Ranking variants of a minibinder against 5-hmdU DNA kinase

The target was 5-hmdU DNA kinase: MKYINVRGCNGSGKTTLLRCLARDPLCRVINVIVPDHKPIPVTYAPDGIAIIGDYTPAAAGATTAGLDRIKTQAAAKAVAELVGRDPDVKAVLFEGVVVSTIYGPWQEWSKANGGMIWAFLDTPLEVCLKRIQERNGGKPIKEDQVADKHRTIARVRDKALADGETVRDIHWETALKDIKAVIENLG

The starting design was a 66-residue minibinder: MTEDERRFRRWLKYMLLASSPPTEENIEAAARYVPPAQREEFRRLMRQNDGANRERVAREVEELLR

Predicted starting complex, target first:
């Protein structure tokens, strides 16, 4: 099992968490070619972590990264599979808001690929809303849409648990420590 | 093989697969894994690492570190 899907709504801290894993100056971005899609950037760390998307400091101006920048779920699955086949890669991490709300197709993919860890950030809704508002310069945000996603993701977590998927809770205040523990226990 | 050797070997592999040359920060971080006597030649080679020279640079770096 190599795959870790980090899940949470807008403002939960998914992108920031994965950027922390890519701080090592030895990280490199490789554009991976998959069918019917533009090449997809993947961040490779020398410790054997690969993150789907460009999480290096040079990309740090963008509000979206990872799977939300990939046009189809088929392309997201294809790049994850290619990266996971690399024997030097110990862990494949990916995140996105849209993927966080999806259960069935990703559960099927997980079973077909030897299983994945469903890593849910437990960031409270009010913290998510505050972070989004600060990021938007205090402009009004669609709080109901964020709340709906937050609630949907909680239901996805409960369903994954009920179906016997490997669920891990990532506490938002200690997320880097928690995700590193998840990565270390993959072996 | 040591963990430092594994990290450097992964980086060297990813350097060959990456489409852009390494930054000065990448080069300095990697140079710490290179014996002091070879560091300046290592930096010189890495600065030449672009699409046109990538295979040659990879070969010469491997020879330098042999």
């Amino acid at each position: 099992m190599k795959y870790i899907n980090v899940r949470g709504c807008n403002g939960s801290g998914k992108t920031t968490l994965l950027r922390c894993l890519a701080r090592d100056p030895l990280c490199r971005v490789i554009n991976v070619i998959v069918p019917d899609h533009k090449p997809i950037p993947v961040t490779y760390a020398p410790d054997g972590i690969a993150i789907i998307g460009d999480y290096t400091p040079a990309a740090a101006g963008a509000t979206t990264a990872g799977l939300d920048r990939i046009k189809t779920q088929a392309a997201a699955k294809a790049v994850a599979e290619l990266v996971g086949r690399d024997p030097d890669v110990k862990a494949v991490l990916f995140e996105g808001v849209v993927v966080s709300t999806i259960y069935g197709p990703w559960q099927e993919w997980s079973k077909a690929n030897g299983g994945m860890i469903w890593a849910f950030l437990d960031t409270p809704l009010e913290v998510c809303l505050k972070r989004i508002q600060e990021r938007n310069g205090g402009k009004p945000i669609k709080e109901d849409q964020v709340a709906d996603k937050h609630r949907t993701i909680a239901r996805v977590r409960d369903k994954a648990l009920a179906d016997g998927e490997t669920v891990r809770d990532i506490h938002w205040e200690t997320a880097l420590k928690d995700i590193k523990a998840v990565i270390e226990n993959l072996g | 093989m040591t963990e430092d050797e594994r990290r450097f070997r992964r980086w060297l592999k990813y350097m060959l697969l990456a489409s852009s040359p390494p930054t000065e920060e990448n080069i300095e971080a990697a140079a710490r894994y290179v014996p002091p006597a070879q560091r300046e030649e290592f930096r010189r080679l890495m600065r030449q690492n672009d699409g046109a020279n990538r295979e040659r640079v990879a070969r010469e770096v491997e020879e330098l570190l042999r």

All structures and binding outcomes described here were estimated by computation, and none was measured.

Trial 1 made the edits Trp11Phe/Glu24Asp, and predicted affinity increased greatly. In the binder's first helix, Phe11 lay against target Leu26 and Arg28, as tryptophan had, while neither acid at position 24 kept a steady target contact. New hydrogen bonds appeared in the binder's loop, from Ser19 to the backbone of target Val29 and Asn31, and from the Pro21 backbone to target Arg28. The smaller ring may have let this loop settle, but the edits were not tested separately. The variant became the working design.

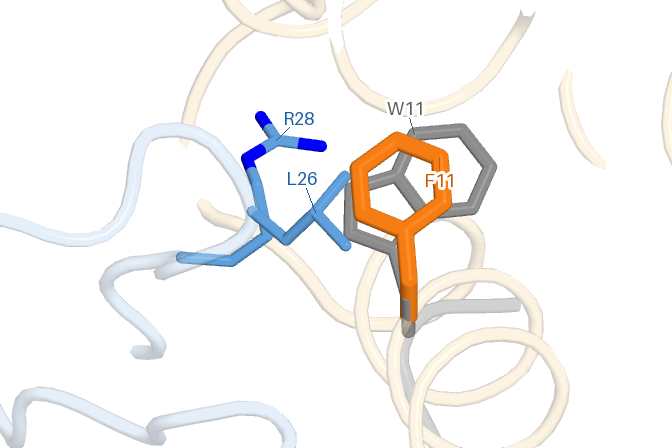
Trp11Phe beside target Leu26 and Arg28, with the old side chain in gray, the new one in orange and target residues in blue. Throughout, dashed lines are the polar contacts of just the one model drawn; the text goes by what most predictions agree on, which may be fewer bonds.

Trial 2, Arg6Pro/Leu17Met, ranked worse than the working design and was dropped. Binder position 6 only grazed target Pro46 before and after, and methionine took over leucine's packing against target Ile30. Proline may have disturbed the first helix, or the more flexible methionine may have fitted less well, but the paired edits left the cause open.

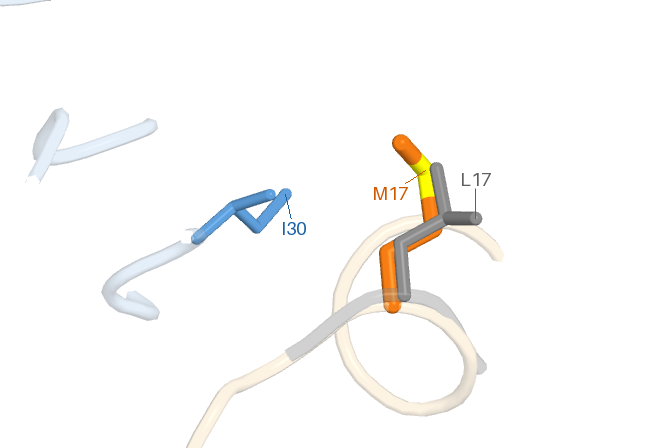
Leu17Met beside target Ile30.

Trial 3 tested Tyr14Ile, and predicted affinity decreased sharply. The binder's tyrosine had rested against target Arg28, Ile30 and Tyr44, whereas the variant could not be placed reliably on the target. A shorter, branched side chain probably could not cover the surface that the ring had spanned. Tyrosine was kept.

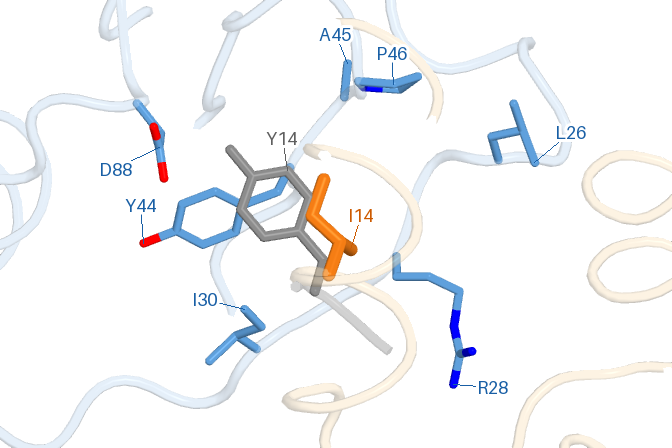
Tyr14Ile with nearby target residues, including Arg28, Ile30 and Tyr44.

In trial 4, Tyr14Trp left predicted affinity about the same. Tryptophan retained the tyrosine's partners, reached target Asp86, Asp88 and Val89, and formed a hydrogen bond to the backbone of target Ala45. Together with the isoleucine result, this suggested that an aromatic ring mattered here, while extra reach brought no net benefit. The working design kept Tyr14.

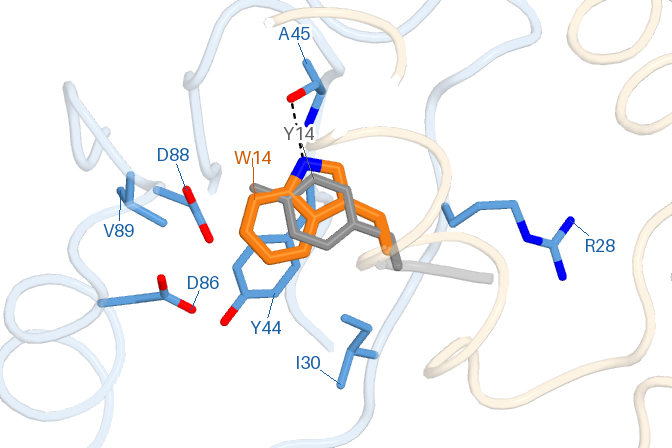
Tyr14Trp among target Arg28, Ile30, Tyr44, Ala45, Asp86, Asp88 and Val89.

Trial 5 introduced Ala18Trp, which ranked far worse and was discarded. In the binder's loop, alanine had tucked its methyl group against target Arg28. Tryptophan gave up that contact and only brushed target Val29 and Ile30, probably because it was too large for the space.

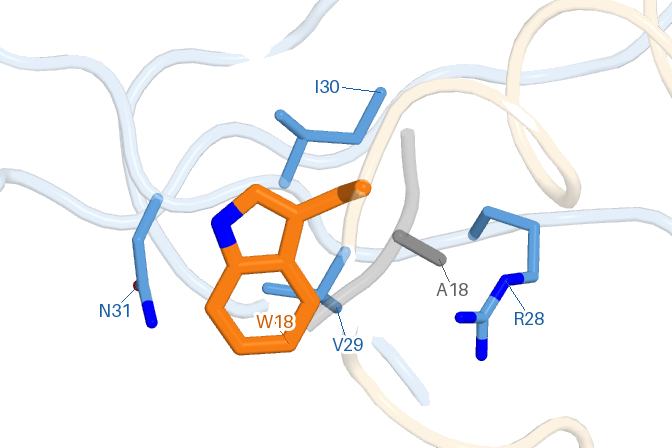
Ala18Trp beside target Arg28, Val29, Ile30 and Asn31.

With Ala18Val in trial 6, predicted affinity was much lower. Valine still touched target Arg28, but the binder's loop lost its hydrogen bonds from Ser19 to target Val29 and Asn31, and from Pro21 to target Arg28. Even modest added bulk seemed to push the loop off the target strand, so alanine stayed.

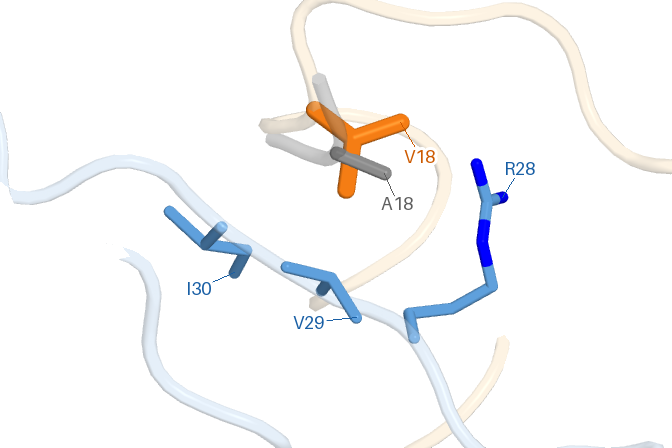
Ala18Val beside target Arg28, Val29 and Ile30.

Trial 7, Ala30Arg, brought a large decrease in predicted affinity and was not kept. This alanine in the binder's second helix had made only glancing contact with target Leu26, and the variant had no dependable binding pose. A long, charged side chain may have been hard to accommodate beside that hydrophobic residue. Light contact did not mean that the position was free to change.

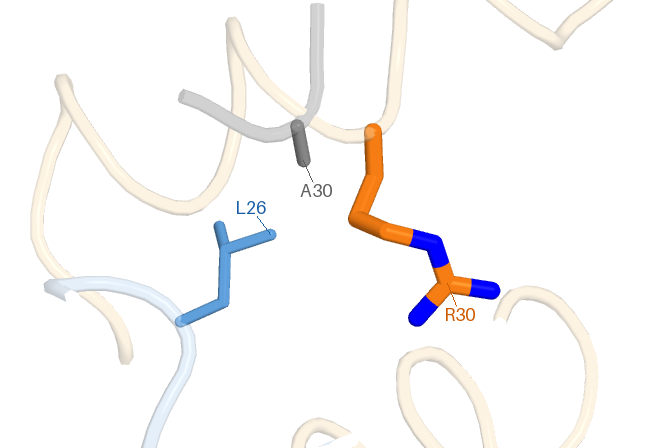
Ala30Arg beside target Leu26.

In trial 8, Asn26Gln ranked far worse. The binder's asparagine had formed a hydrogen bond to the backbone of target Pro25. Glutamine kept it, bonded to the backbone of target Cys27, and both bonded to and leaned on target Arg28. However, binder Pro21 lost its backbone bond to that arginine. The longer amide may have competed with the loop for the same partner, so that its added contacts came at a cost. Asparagine was retained.

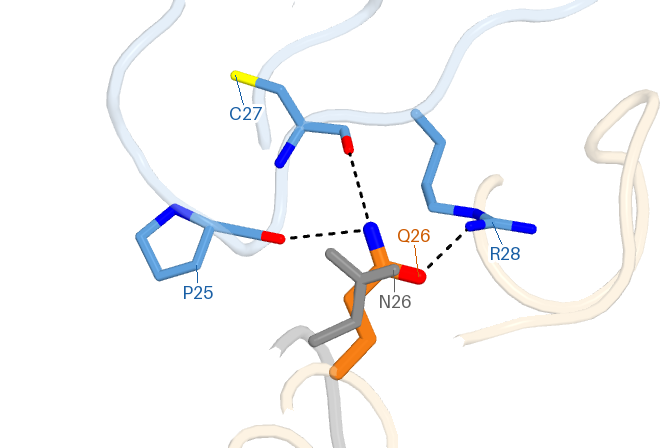
Asn26Gln beside target Pro25, Cys27 and Arg28.

Trial 9 made the edit Ala29Trp, and predicted affinity decreased. The binder's alanine had sat against target Pro25 and Leu26, but tryptophan met only Leu26. Binder Arg10 and Tyr14 gained packing against target Asp88 and Ala45, respectively, while binder Ser19 lost its hydrogen bonds to target Asn31. The bulky ring may have shifted the binder at the loop's expense, and the edit was dropped.

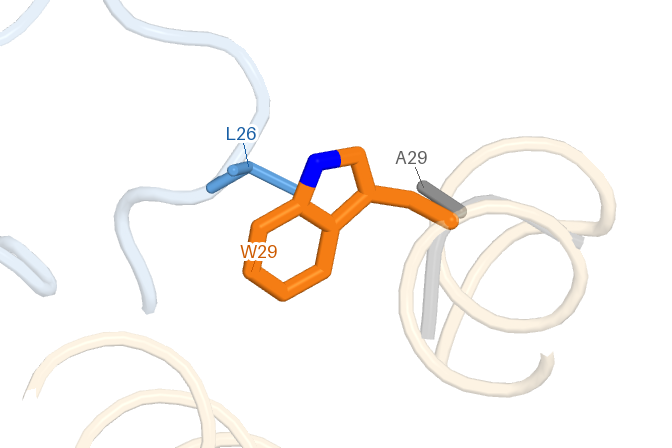
Ala29Trp beside target Leu26, with the old binder laid onto the new pose.

Pro21Tyr, in trial 10, gave much lower predicted affinity. The binder's proline had accepted a backbone hydrogen bond from target Arg28, and the variant's placement was uncertain. Tyrosine has the same backbone carbonyl, so the loss may have come from removing proline's hold on the loop's shape or from adding bulk. Proline stayed.

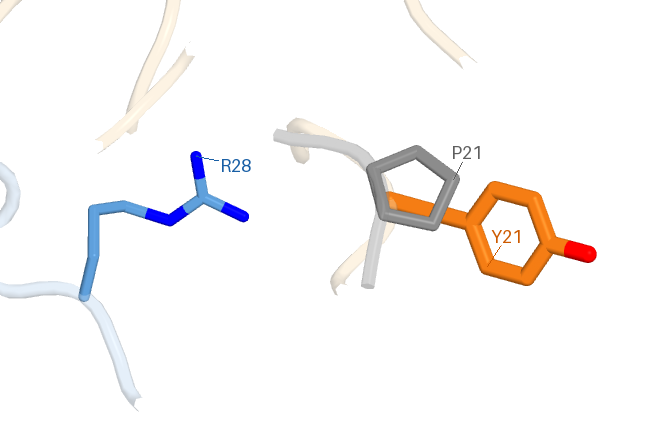
Pro21Tyr beside target Arg28, with the variant laid onto the earlier design's pose.

Trial 11 tested Glu3Arg, and predicted affinity increased. The binder's glutamate had scarcely reached target Asp47, which carries the same charge. Arginine formed a salt bridge with it, and binder Arg7 gained packing and a salt bridge with that aspartate too. The better charge match apparently outweighed a lost hydrogen bond between binder Ser19 and the backbone of target Asn31. The edit joined the working design.

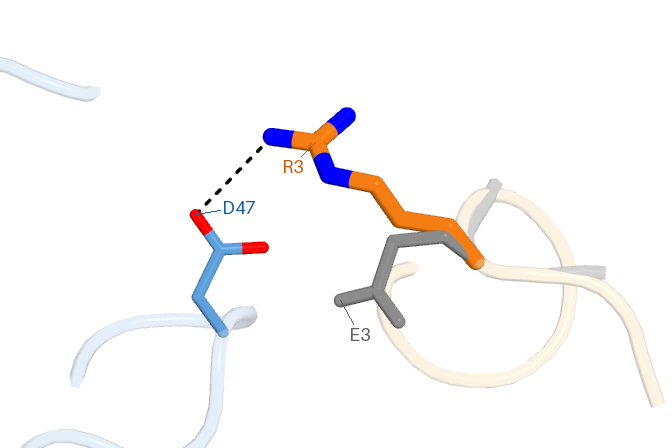
Glu3Arg beside target Asp47.

In trial 12, Arg10Leu ranked worse than the updated working design. The binder's arginine had formed hydrogen bonds to the backbone of target Pro46 and Asp88 and lain against target Pro46 and Gly48. Leucine only packed against Asp88, although binder Arg7 gained contact with target Leu26. The hydrogen bonds were probably worth more than any relief from removing a positive charge near target Lys90, and arginine was kept.

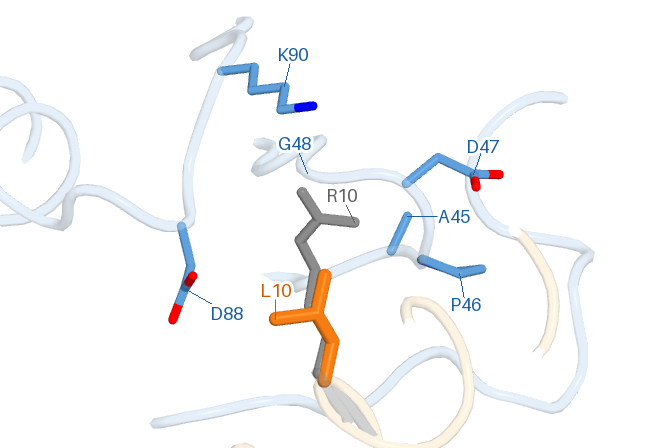
Arg10Leu with nearby target residues, including Pro46, Gly48, Asp88 and Lys90.

Trial 13 introduced Arg7Gly, and predicted affinity decreased steeply. Binder Arg7 had made salt bridges with target Asp24 and Asp47 and rested against target Pro46 and Asp47. With glycine, no trustworthy pose emerged. The edit removed the side chain behind those contacts and may also have loosened the helix. It was not carried forward.

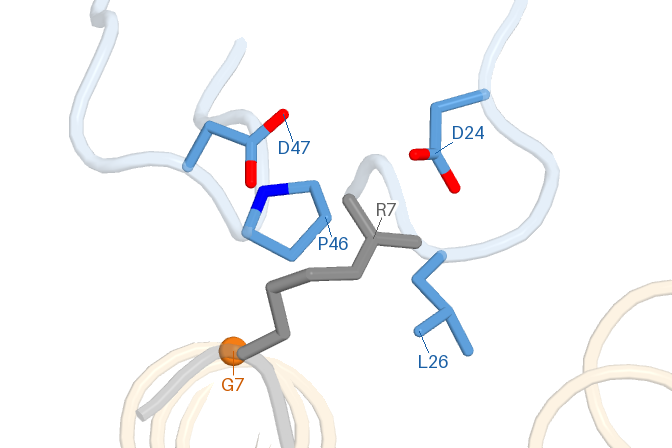
Arg7Gly near target Asp24, Leu26, Pro46 and Asp47, with the variant laid onto the earlier design's pose.

With Met15Asn in trial 14, predicted affinity was higher. The binder's methionine had only skimmed target Arg28, whereas asparagine formed a hydrogen bond with it. An amide oxygen is a good acceptor for arginine's charged end, which likely explained the gain. The working design took on this edit.

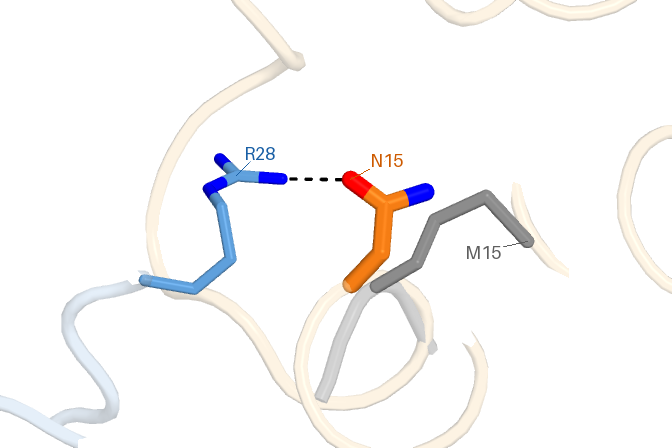
Met15Asn beside target Arg28.

Trial 15, Asn49Asp, ranked about the same and was not adopted. Neither residue at this binder loop position made lasting contact with the target. Binder Asn15 gained packing against target Arg28, with no evident effect on the ranking.

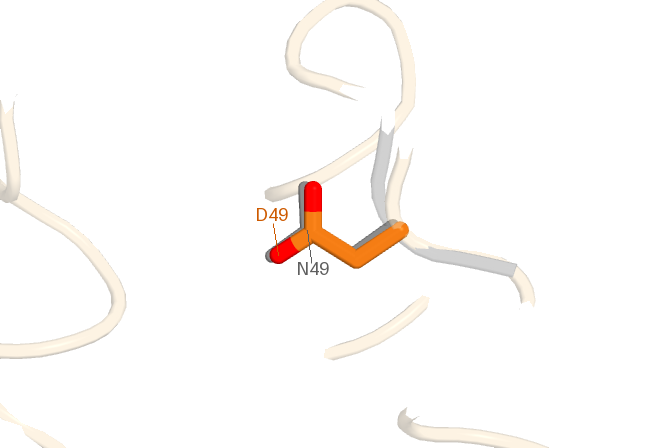
Asn49Asp, with no target residue close enough to be drawn.

The best design overall carried Glu3Arg/Trp11Phe/Met15Asn/Glu24Asp. It ranked far better than the starting design, and its interface was predicted with confidence.

Its sequence was: MTRDERRFRRFLKYNLLASSPPTDENIEAAARYVPPAQREEFRRLMRQNDGANRERVAREVEELLR

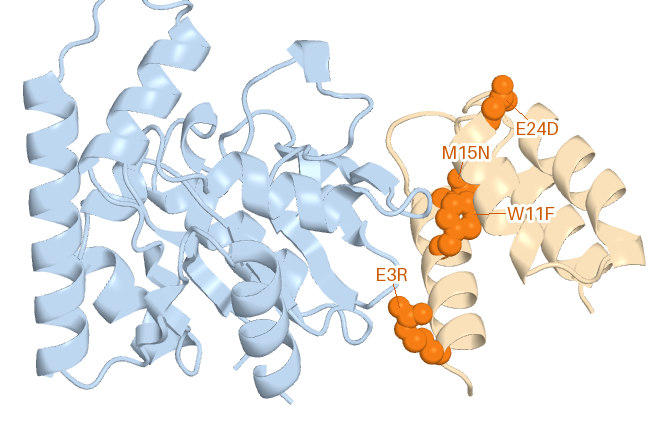
The whole final complex, with the target in pale blue, the binder in pale orange and the side chains that differ from the start as orange spheres.

Against this target, the predictions favored a first helix that offered positive side chains to the target's acidic loops. Binder Arg3 and Arg7 paired with target Asp47, Arg7 also reached target Asp24, and binder Arg10 bonded to the target backbone. Binder Arg9 and Lys13 added salt bridges around target Asp86 and Asp88, though neither was varied. Beside these charges, the favored pattern had an aromatic ring at binder position 14, over target Arg28, Ile30 and Tyr44. It also had binder Phe11 against target Leu26 and Arg28, an edit tested only alongside Glu24Asp.

The predictions also favored a close fit around target Arg28: a short hydrogen-bond acceptor at binder position 15, alanine at 18, proline at 21 and asparagine at 26, with binder Ser19 pairing along the backbone of target Val29. Alanine was preferred at binder positions 29 and 30, near target Leu26. The changes to avoid were enlarging these alanines, removing the ring at position 14, giving up Arg7 or Arg10, and gaining new contacts by displacing the loop from target Arg28.